# Side-chain replacements in a minibinder against CheW

The target was CheW from a Deltaproteobacteria bacterium, a protein that couples chemoreceptors to the kinase CheA in chemotaxis. Its binding site lay mostly on β-strands, where hydrophobic side chains sat among charged ones. The starting design was a helical minibinder of 72 residues.

Target sequence: MVEKKEKSKELKLACFSLAGQSYAIDITNIRQIIRPSKIRPLIQAPKFVEGVINLRGAVIPVIDLRKRFEISSNLDKEPRIIIVTVEKQVVGMVVDEVSEVITISQDQVQPPPRLRGIPTRFLYGACQWNNEILIILDLSELLTSEEKVSLSEIKKTIRKEQVNNDSSMS

Starting binder: GEEEARRIMEELVKLVRNGDKKYEKIIKKIGKEDLELLRVLKEVTREEFKKEPDEALVYILAFIEEELKKNQ

A model of the two together, with the target as the first chain:
Amino acid sequence: MVEKKEKSKELKLACFSLAGQSYAIDITNIRQIIRPSKIRPLIQAPKFVEGVINLRGAVIPVIDLRKRFEISSNLDKEPRIIIVTVEKQVVGMVVDEVSEVITISQDQVQPPPRLRGIPTRFLYGACQWNNEILIILDLSELLTSEEKVSLSEIKKTIRKEQVNNDSSMS
Amino acid sequence: GEEEARRIMEELVKLVRNGDKKYEKIIKKIGKEDLELLRVLKEVTREEFKKEPDEALVYILAFIEEELKKNQ
Repeated sequence: MVEKKEKSKELKLACFSLAGQSYAIDITNIRQIIRPSKIRPLIQAPKFVEGVINLRGAVIPVIDLRKRFEISSNLDKEPRIIIVTVEKQVVGMVVDEVSEVITISQDQVQPPPRLRGIPTRFLYGACQWNNEILIILDLSELLTSEEKVSLSEIKKTIRKEQVNNDSSMS
Repeated sequence: GEEEARRIMEELVKLVRNGDKKYEKIIKKIGKEDLELLRVLKEVTREEFKKEPDEALVYILAFIEEELKKNQ
């Protein structure tokens, strides 16, 4: 109905870290946040896929953002997997820590700084939060059209294998 | 207090997990009637999110933040 701040759009973000740097994504992309489960590597999978996890029967491919962004991983943290939807694809992203949910005004968003290892197309912007730079990712640009097709094929193949195994157990 | 806020947070989580949008109405009502309780609810929920991040808490925190801004 009536909007109090009609001039500026608000962004609702979930914040996470990769190697000590804070990142954020739009909460509308988040389906689930889980503790690490065993990622099943797939030798023949494309390089951008770390492997798959089984979440209540659903096969979900997992991308390691630290590897995609050429960032060193830190195994001393309690990592999480954020399950997101990216243009009709459900993928998991491994992150070092999930810490905050915040709301900022679009007016607070600045052009992202130039970041080594991270193509600018992955970046929606940046803002100041708690005296730190928060890097806002554009998940719609995270996967190429080719990668989206590959993810769909991987999920279809593994799901079919799983269904066949269940049927043969009677 | 914190005890009441924790009980409310647990109820909100159940509602979100069941897809019940009533959680939004509950938060709105608290913001209109007891803004201090809403602030305590925010802090209790933030502490829980830090301990055990969960998608239900994401939506709850986002809506609490929106209501705090509307009522300030």

The binder's third and fourth helices, with the loop between them, faced the target strands around I33 and V101. All structures and binding changes described here were computed by a model rather than measured. Each round was compared with the running best, initially the starting design.

## Round 1: E65H

E65H greatly reduced predicted binding. In the binder's fourth helix, E65 had only grazed target T103, and with histidine the model could not place the binder reliably. The short, rigid ring may have fitted poorly here, though so slight an original contact left the cause unclear.

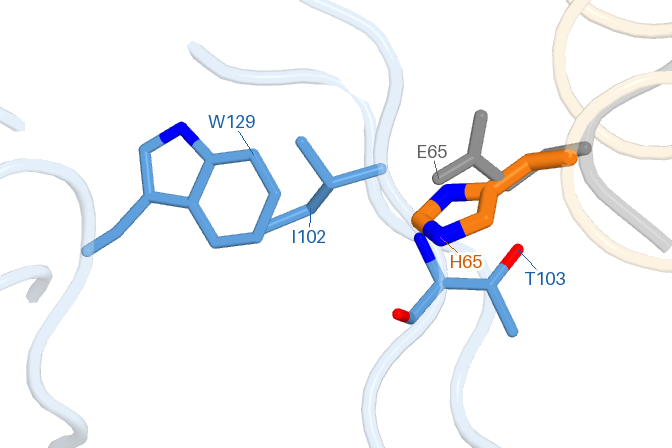
E65H near target I102, T103 and W129, with the old side chain gray, the new one orange and target residues blue. In every panel, a dashed line is a polar contact in that particular model; only those that persist from model to model count as bonds in the text.

## Round 2: P53N/E55Q/V58L

With P53N/E55Q/V58L, the binder was far less likely to bind, by the model. Its loop residue P53 had rested against target V98. In its fourth helix, E55 had lain along target R31 and Q32 and hydrogen-bonded to the I33 backbone, while V58 met target I27 and V101. The variant had no dependable docking position, and no single replacement could be blamed.

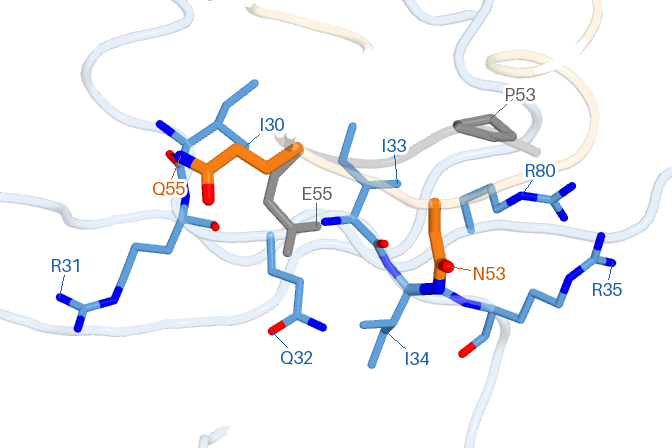
E55Q and P53N beside target I30 through R35 and R80.

## Round 3: K50Y

K50Y reduced predicted binding. K50, in the binder's third helix, had brushed target S99 and E100. Tyrosine lay against S99, and binder P53 gained contact with target I33, but the added packing may not have repaid the loss of a positive charge near E100.

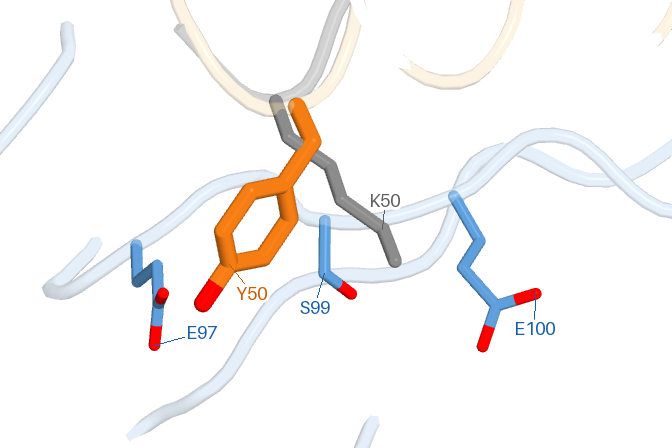
K50Y with target E97, S99 and E100.

## Round 4: K69L

Predicted binding fell steeply with K69L. K69, in the binder's fourth helix, had formed a salt bridge with target E10. Leucine cannot pair with a carboxylate, and the binder's placement became uncertain, suggesting that this charge pair helped anchor it.

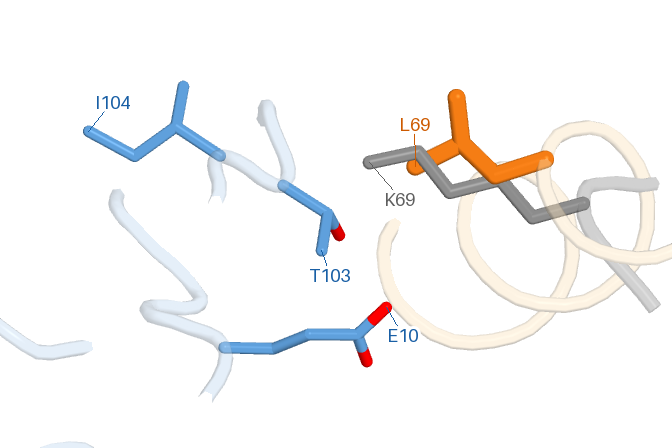
K69L with target E10, T103 and I104.

## Round 5: E52Y

E52Y made the design less likely to bind, by the model. The binder's loop glutamate had formed a salt bridge with target R35, which tyrosine only skimmed. An aromatic ring can stack on arginine, but here it appeared a poor substitute for a negative charge.

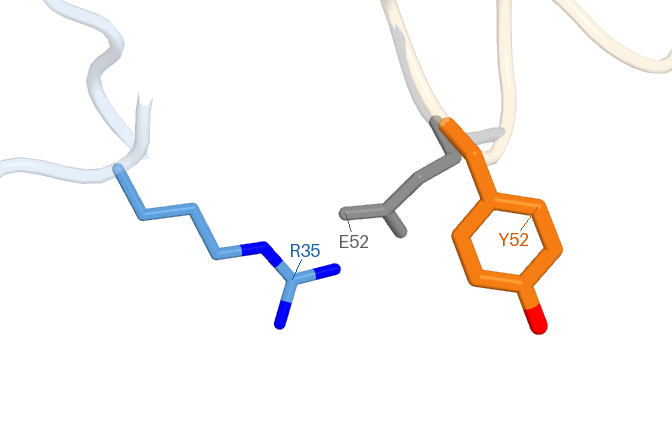
E52Y beside target R35.

## Round 6: K50H

K50H lowered predicted binding. Histidine exchanged the binder lysine's light contacts for a hydrogen bond to the backbone of target S99. Like tyrosine, it put a largely uncharged ring near target E100, so lost electrostatic attraction could explain both results.

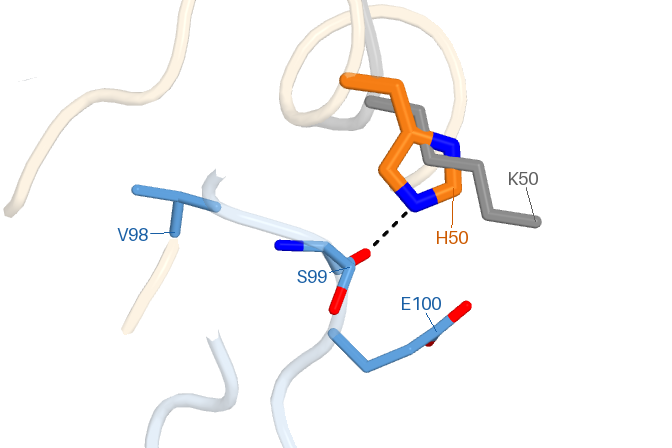
K50H with target V98, S99 and E100.

## Round 7: P53G

Under P53G, predicted binding was reduced. The binder's loop gave up proline's contact with target V98 and made a backbone-to-backbone hydrogen bond with target I33, while binder K50 and K51 bonded through their backbones to target R80.

Binder R46, however, traded its salt bridge with target E100 for a hydrogen bond to the S99 backbone. Binder F49 also lost touch with target S99, and binder E55 with target Q32. Flexible glycine seemingly allowed a less favorable arrangement.

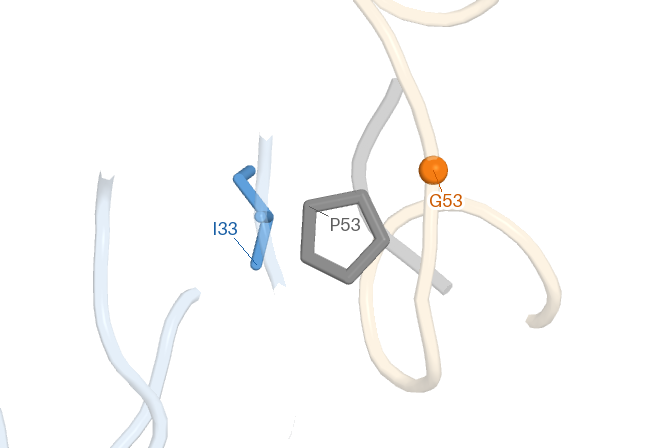
P53G near target I33, with the old binder laid onto the new pose.

## Round 8: E55N/A62V/K70R

E55N/A62V/K70R sharply reduced predicted binding, leaving no trustworthy model of the complex. In the binder's fourth helix, E55 had held the target's R31 to I33 stretch, A62 had sat just within reach of target K12, I27, V101 and T103, and K70 had no lasting partner. Asparagine may have been too short or valine too bulky, but the effects could not be separated.

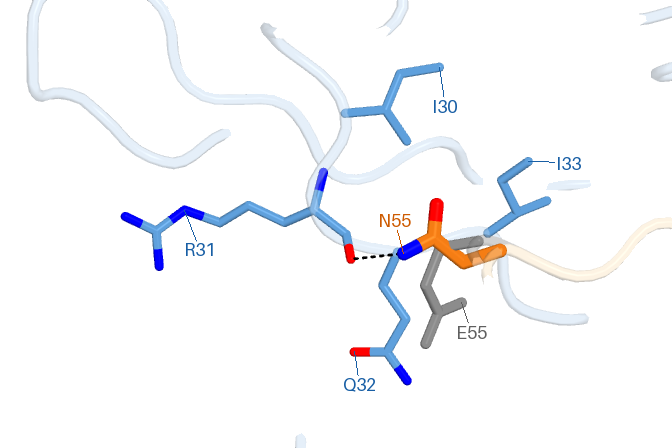
E55N beside target I30, R31, Q32 and I33.

## Round 9: P53I

P53I left the binder much less likely to bind, by the model. Isoleucine kept a hydrophobic group where proline had met target V98, yet no convincing docking emerged. Since glycine had also fared poorly, proline's compact shape and its restraint on the loop probably mattered more than hydrophobicity alone.

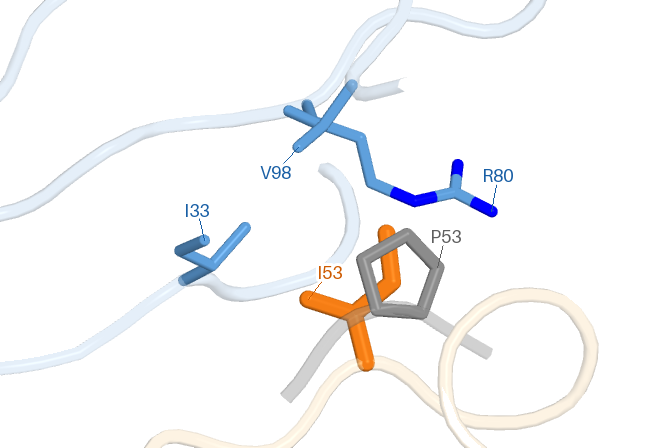
P53I with target I33, R80 and V98.

## Round 10: F49G/E65M/K70I

A large drop in predicted binding followed F49G/E65M/K70I. F49, in the binder's third helix, had covered target I33 and V98 through V101, whereas binder E65 and K70 had little or no contact. The variant could not be positioned with confidence. Losing the aromatic ring was the likeliest cause, although it was never tested alone.

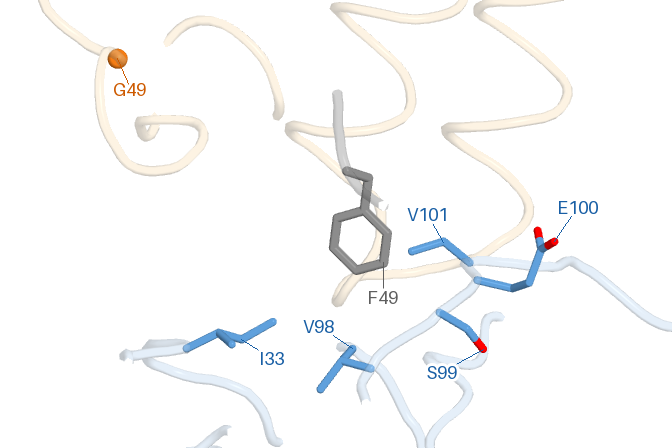
F49G near target I33 and V98 through V101, with the variant laid onto the earlier design's pose.

## Round 11: E66Q

E66Q reduced predicted binding. The salt bridge from this fourth-helix glutamate to target K12 became a neutral hydrogen bond. Glutamine has nearly the same shape, so the charge itself seemed to count.

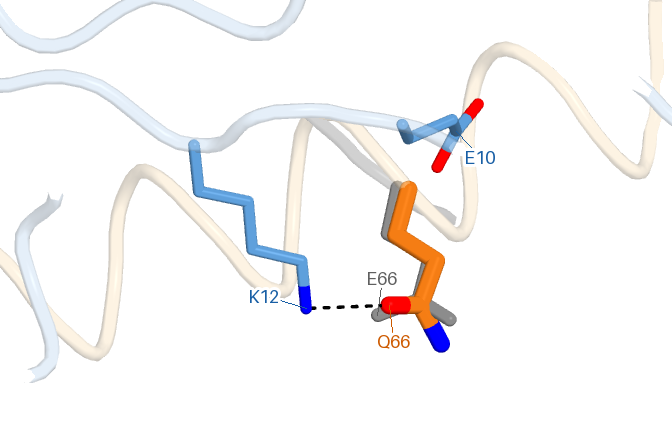
E66Q with target E10 and K12.

## Round 12: E65Q

E65Q improved predicted binding and became the running best. Where the binder's glutamate had hardly reached target T103, glutamine hydrogen-bonded to the backbones of target V101 and T103, bonded to the T103 side chain and lay against I102.

An amide both donates and accepts hydrogen bonds, which suits an exposed strand edge. Glutamate and methionine lack that donor, and histidine presumably lacked the reach or geometry.

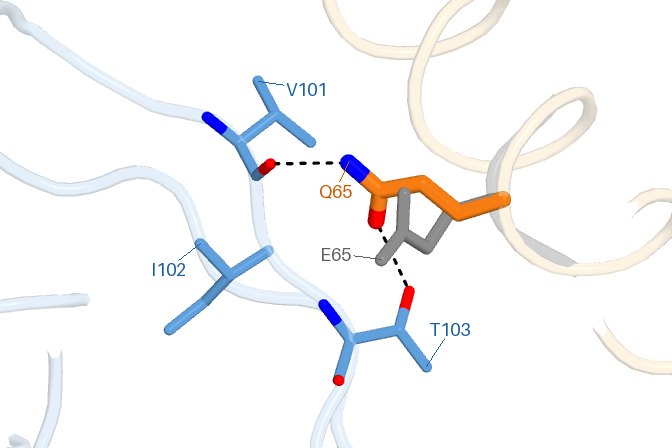
E65Q with target V101, I102 and T103.

## Round 13: K22E

Predicted binding was essentially unchanged by K22E, which was not kept. Neither lysine nor glutamate engaged the target from this position in the binder's second helix, consistent with the reversal of charge mattering little.

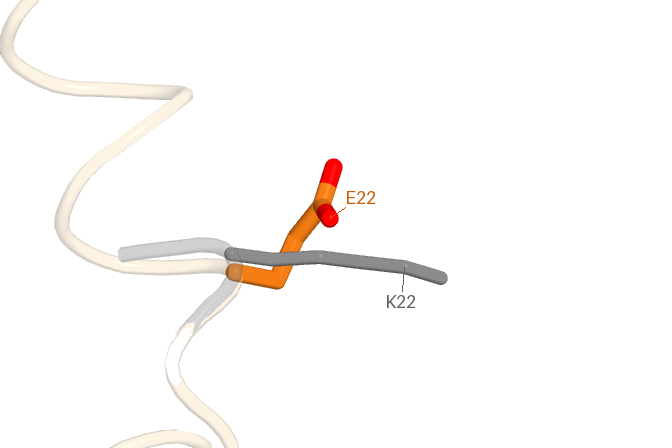
K22E, with no target residue close enough to be drawn.

## Round 14: E47K/K50R/Y59F

E47K/K50R/Y59F made the design more likely to bind, by the model, and all three replacements were carried forward. Binder K50 had come to form a salt bridge with target E100 in the running best, and arginine preserved it. Binder position 47, also in the third helix, made no persistent contact before or after.

In the fourth helix, phenylalanine retained tyrosine's contact with target I27 but lacked the hydroxyl that had bonded to the I30 backbone. Binder Q65 also slipped away from target I102. These contacts did not explain the gain, and no replacement could be credited individually.

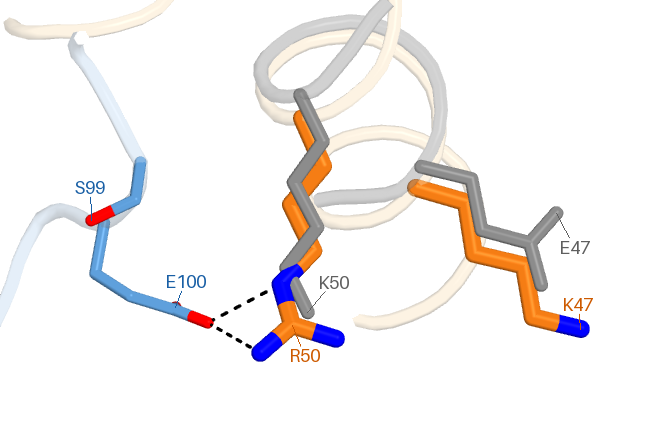
K50R and E47K with target S99 and E100.

## Round 15: K42Y

With K42Y, predicted binding improved, and the variant became the running best. This position in the binder's third helix had no regular contact with the target as either lysine or tyrosine, but binder Q65 regained its contact with target I102. The benefit may have been indirect, perhaps through the way the binder's helices sat together.

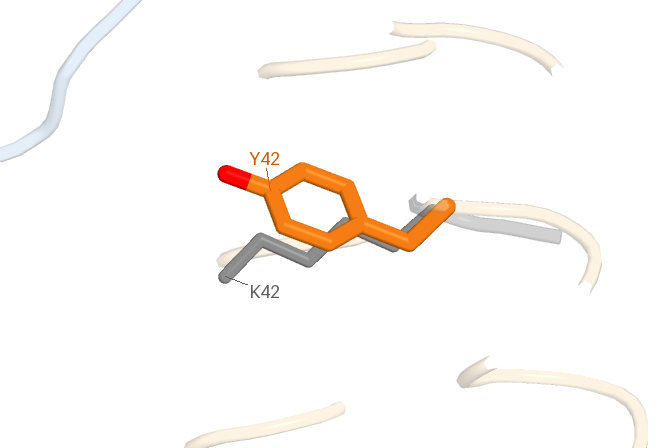
K42Y, with no target residue near enough to be shown.

## Round 16: E43K

E43K left predicted binding about level and was not adopted. Both side chains stayed clear of the target at this position in the binder's third helix, so the new charge apparently found no partner.

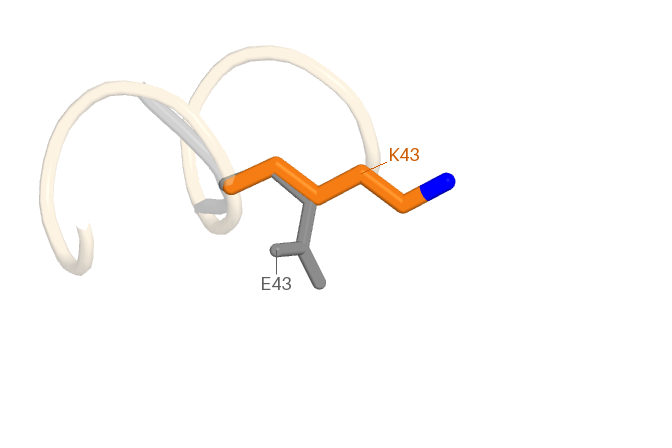
E43K, with no target residue within drawing range.

## The final design

The best design overall was that of round 15, carrying K42Y/E47K/K50R/Y59F/E65Q. It was far more likely to bind than the start, by the model, and its interface was predicted with confidence.

Final binder: GEEEARRIMEELVKLVRNGDKKYEKIIKKIGKEDLELLRVLYEVTRKEFRKEPDEALVFILAFIQEELKKNQ

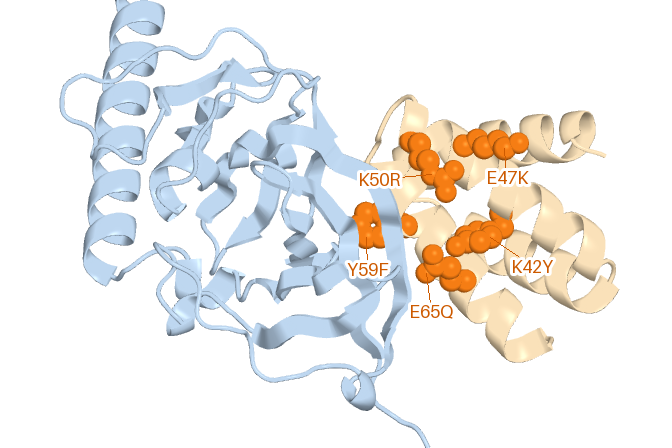
The final complex, with the target pale blue, the binder pale orange and side chains differing from the start as orange spheres.

## What the predictions favored against CheW

The favored interface had a hydrophobic center, with binder F49 over target V98 through V101, and binder V58, F59 and L61 covering target I27 and V101 between them. Binder E55 held the target's I33 backbone. These roles rested mainly on modelled contacts, since none of those positions was changed alone.

Around that center, the predictions favored complementary charges: acidic binder residues at 52 and 66 for target R35 and K12, and basic ones at 46, 50 and 69 for target E100 and E10. They also favored proline at binder position 53 and glutamine at 65, whose amide matched the target backbone at V101 and T103. Tyrosine at binder position 42 helped without a direct contact.

The changes to avoid, by the model, were neutralizing the salt bridges, placing histidine at binder position 65 and replacing the loop proline with glycine or isoleucine. New contacts did not make up for a lost charge or a rearranged loop.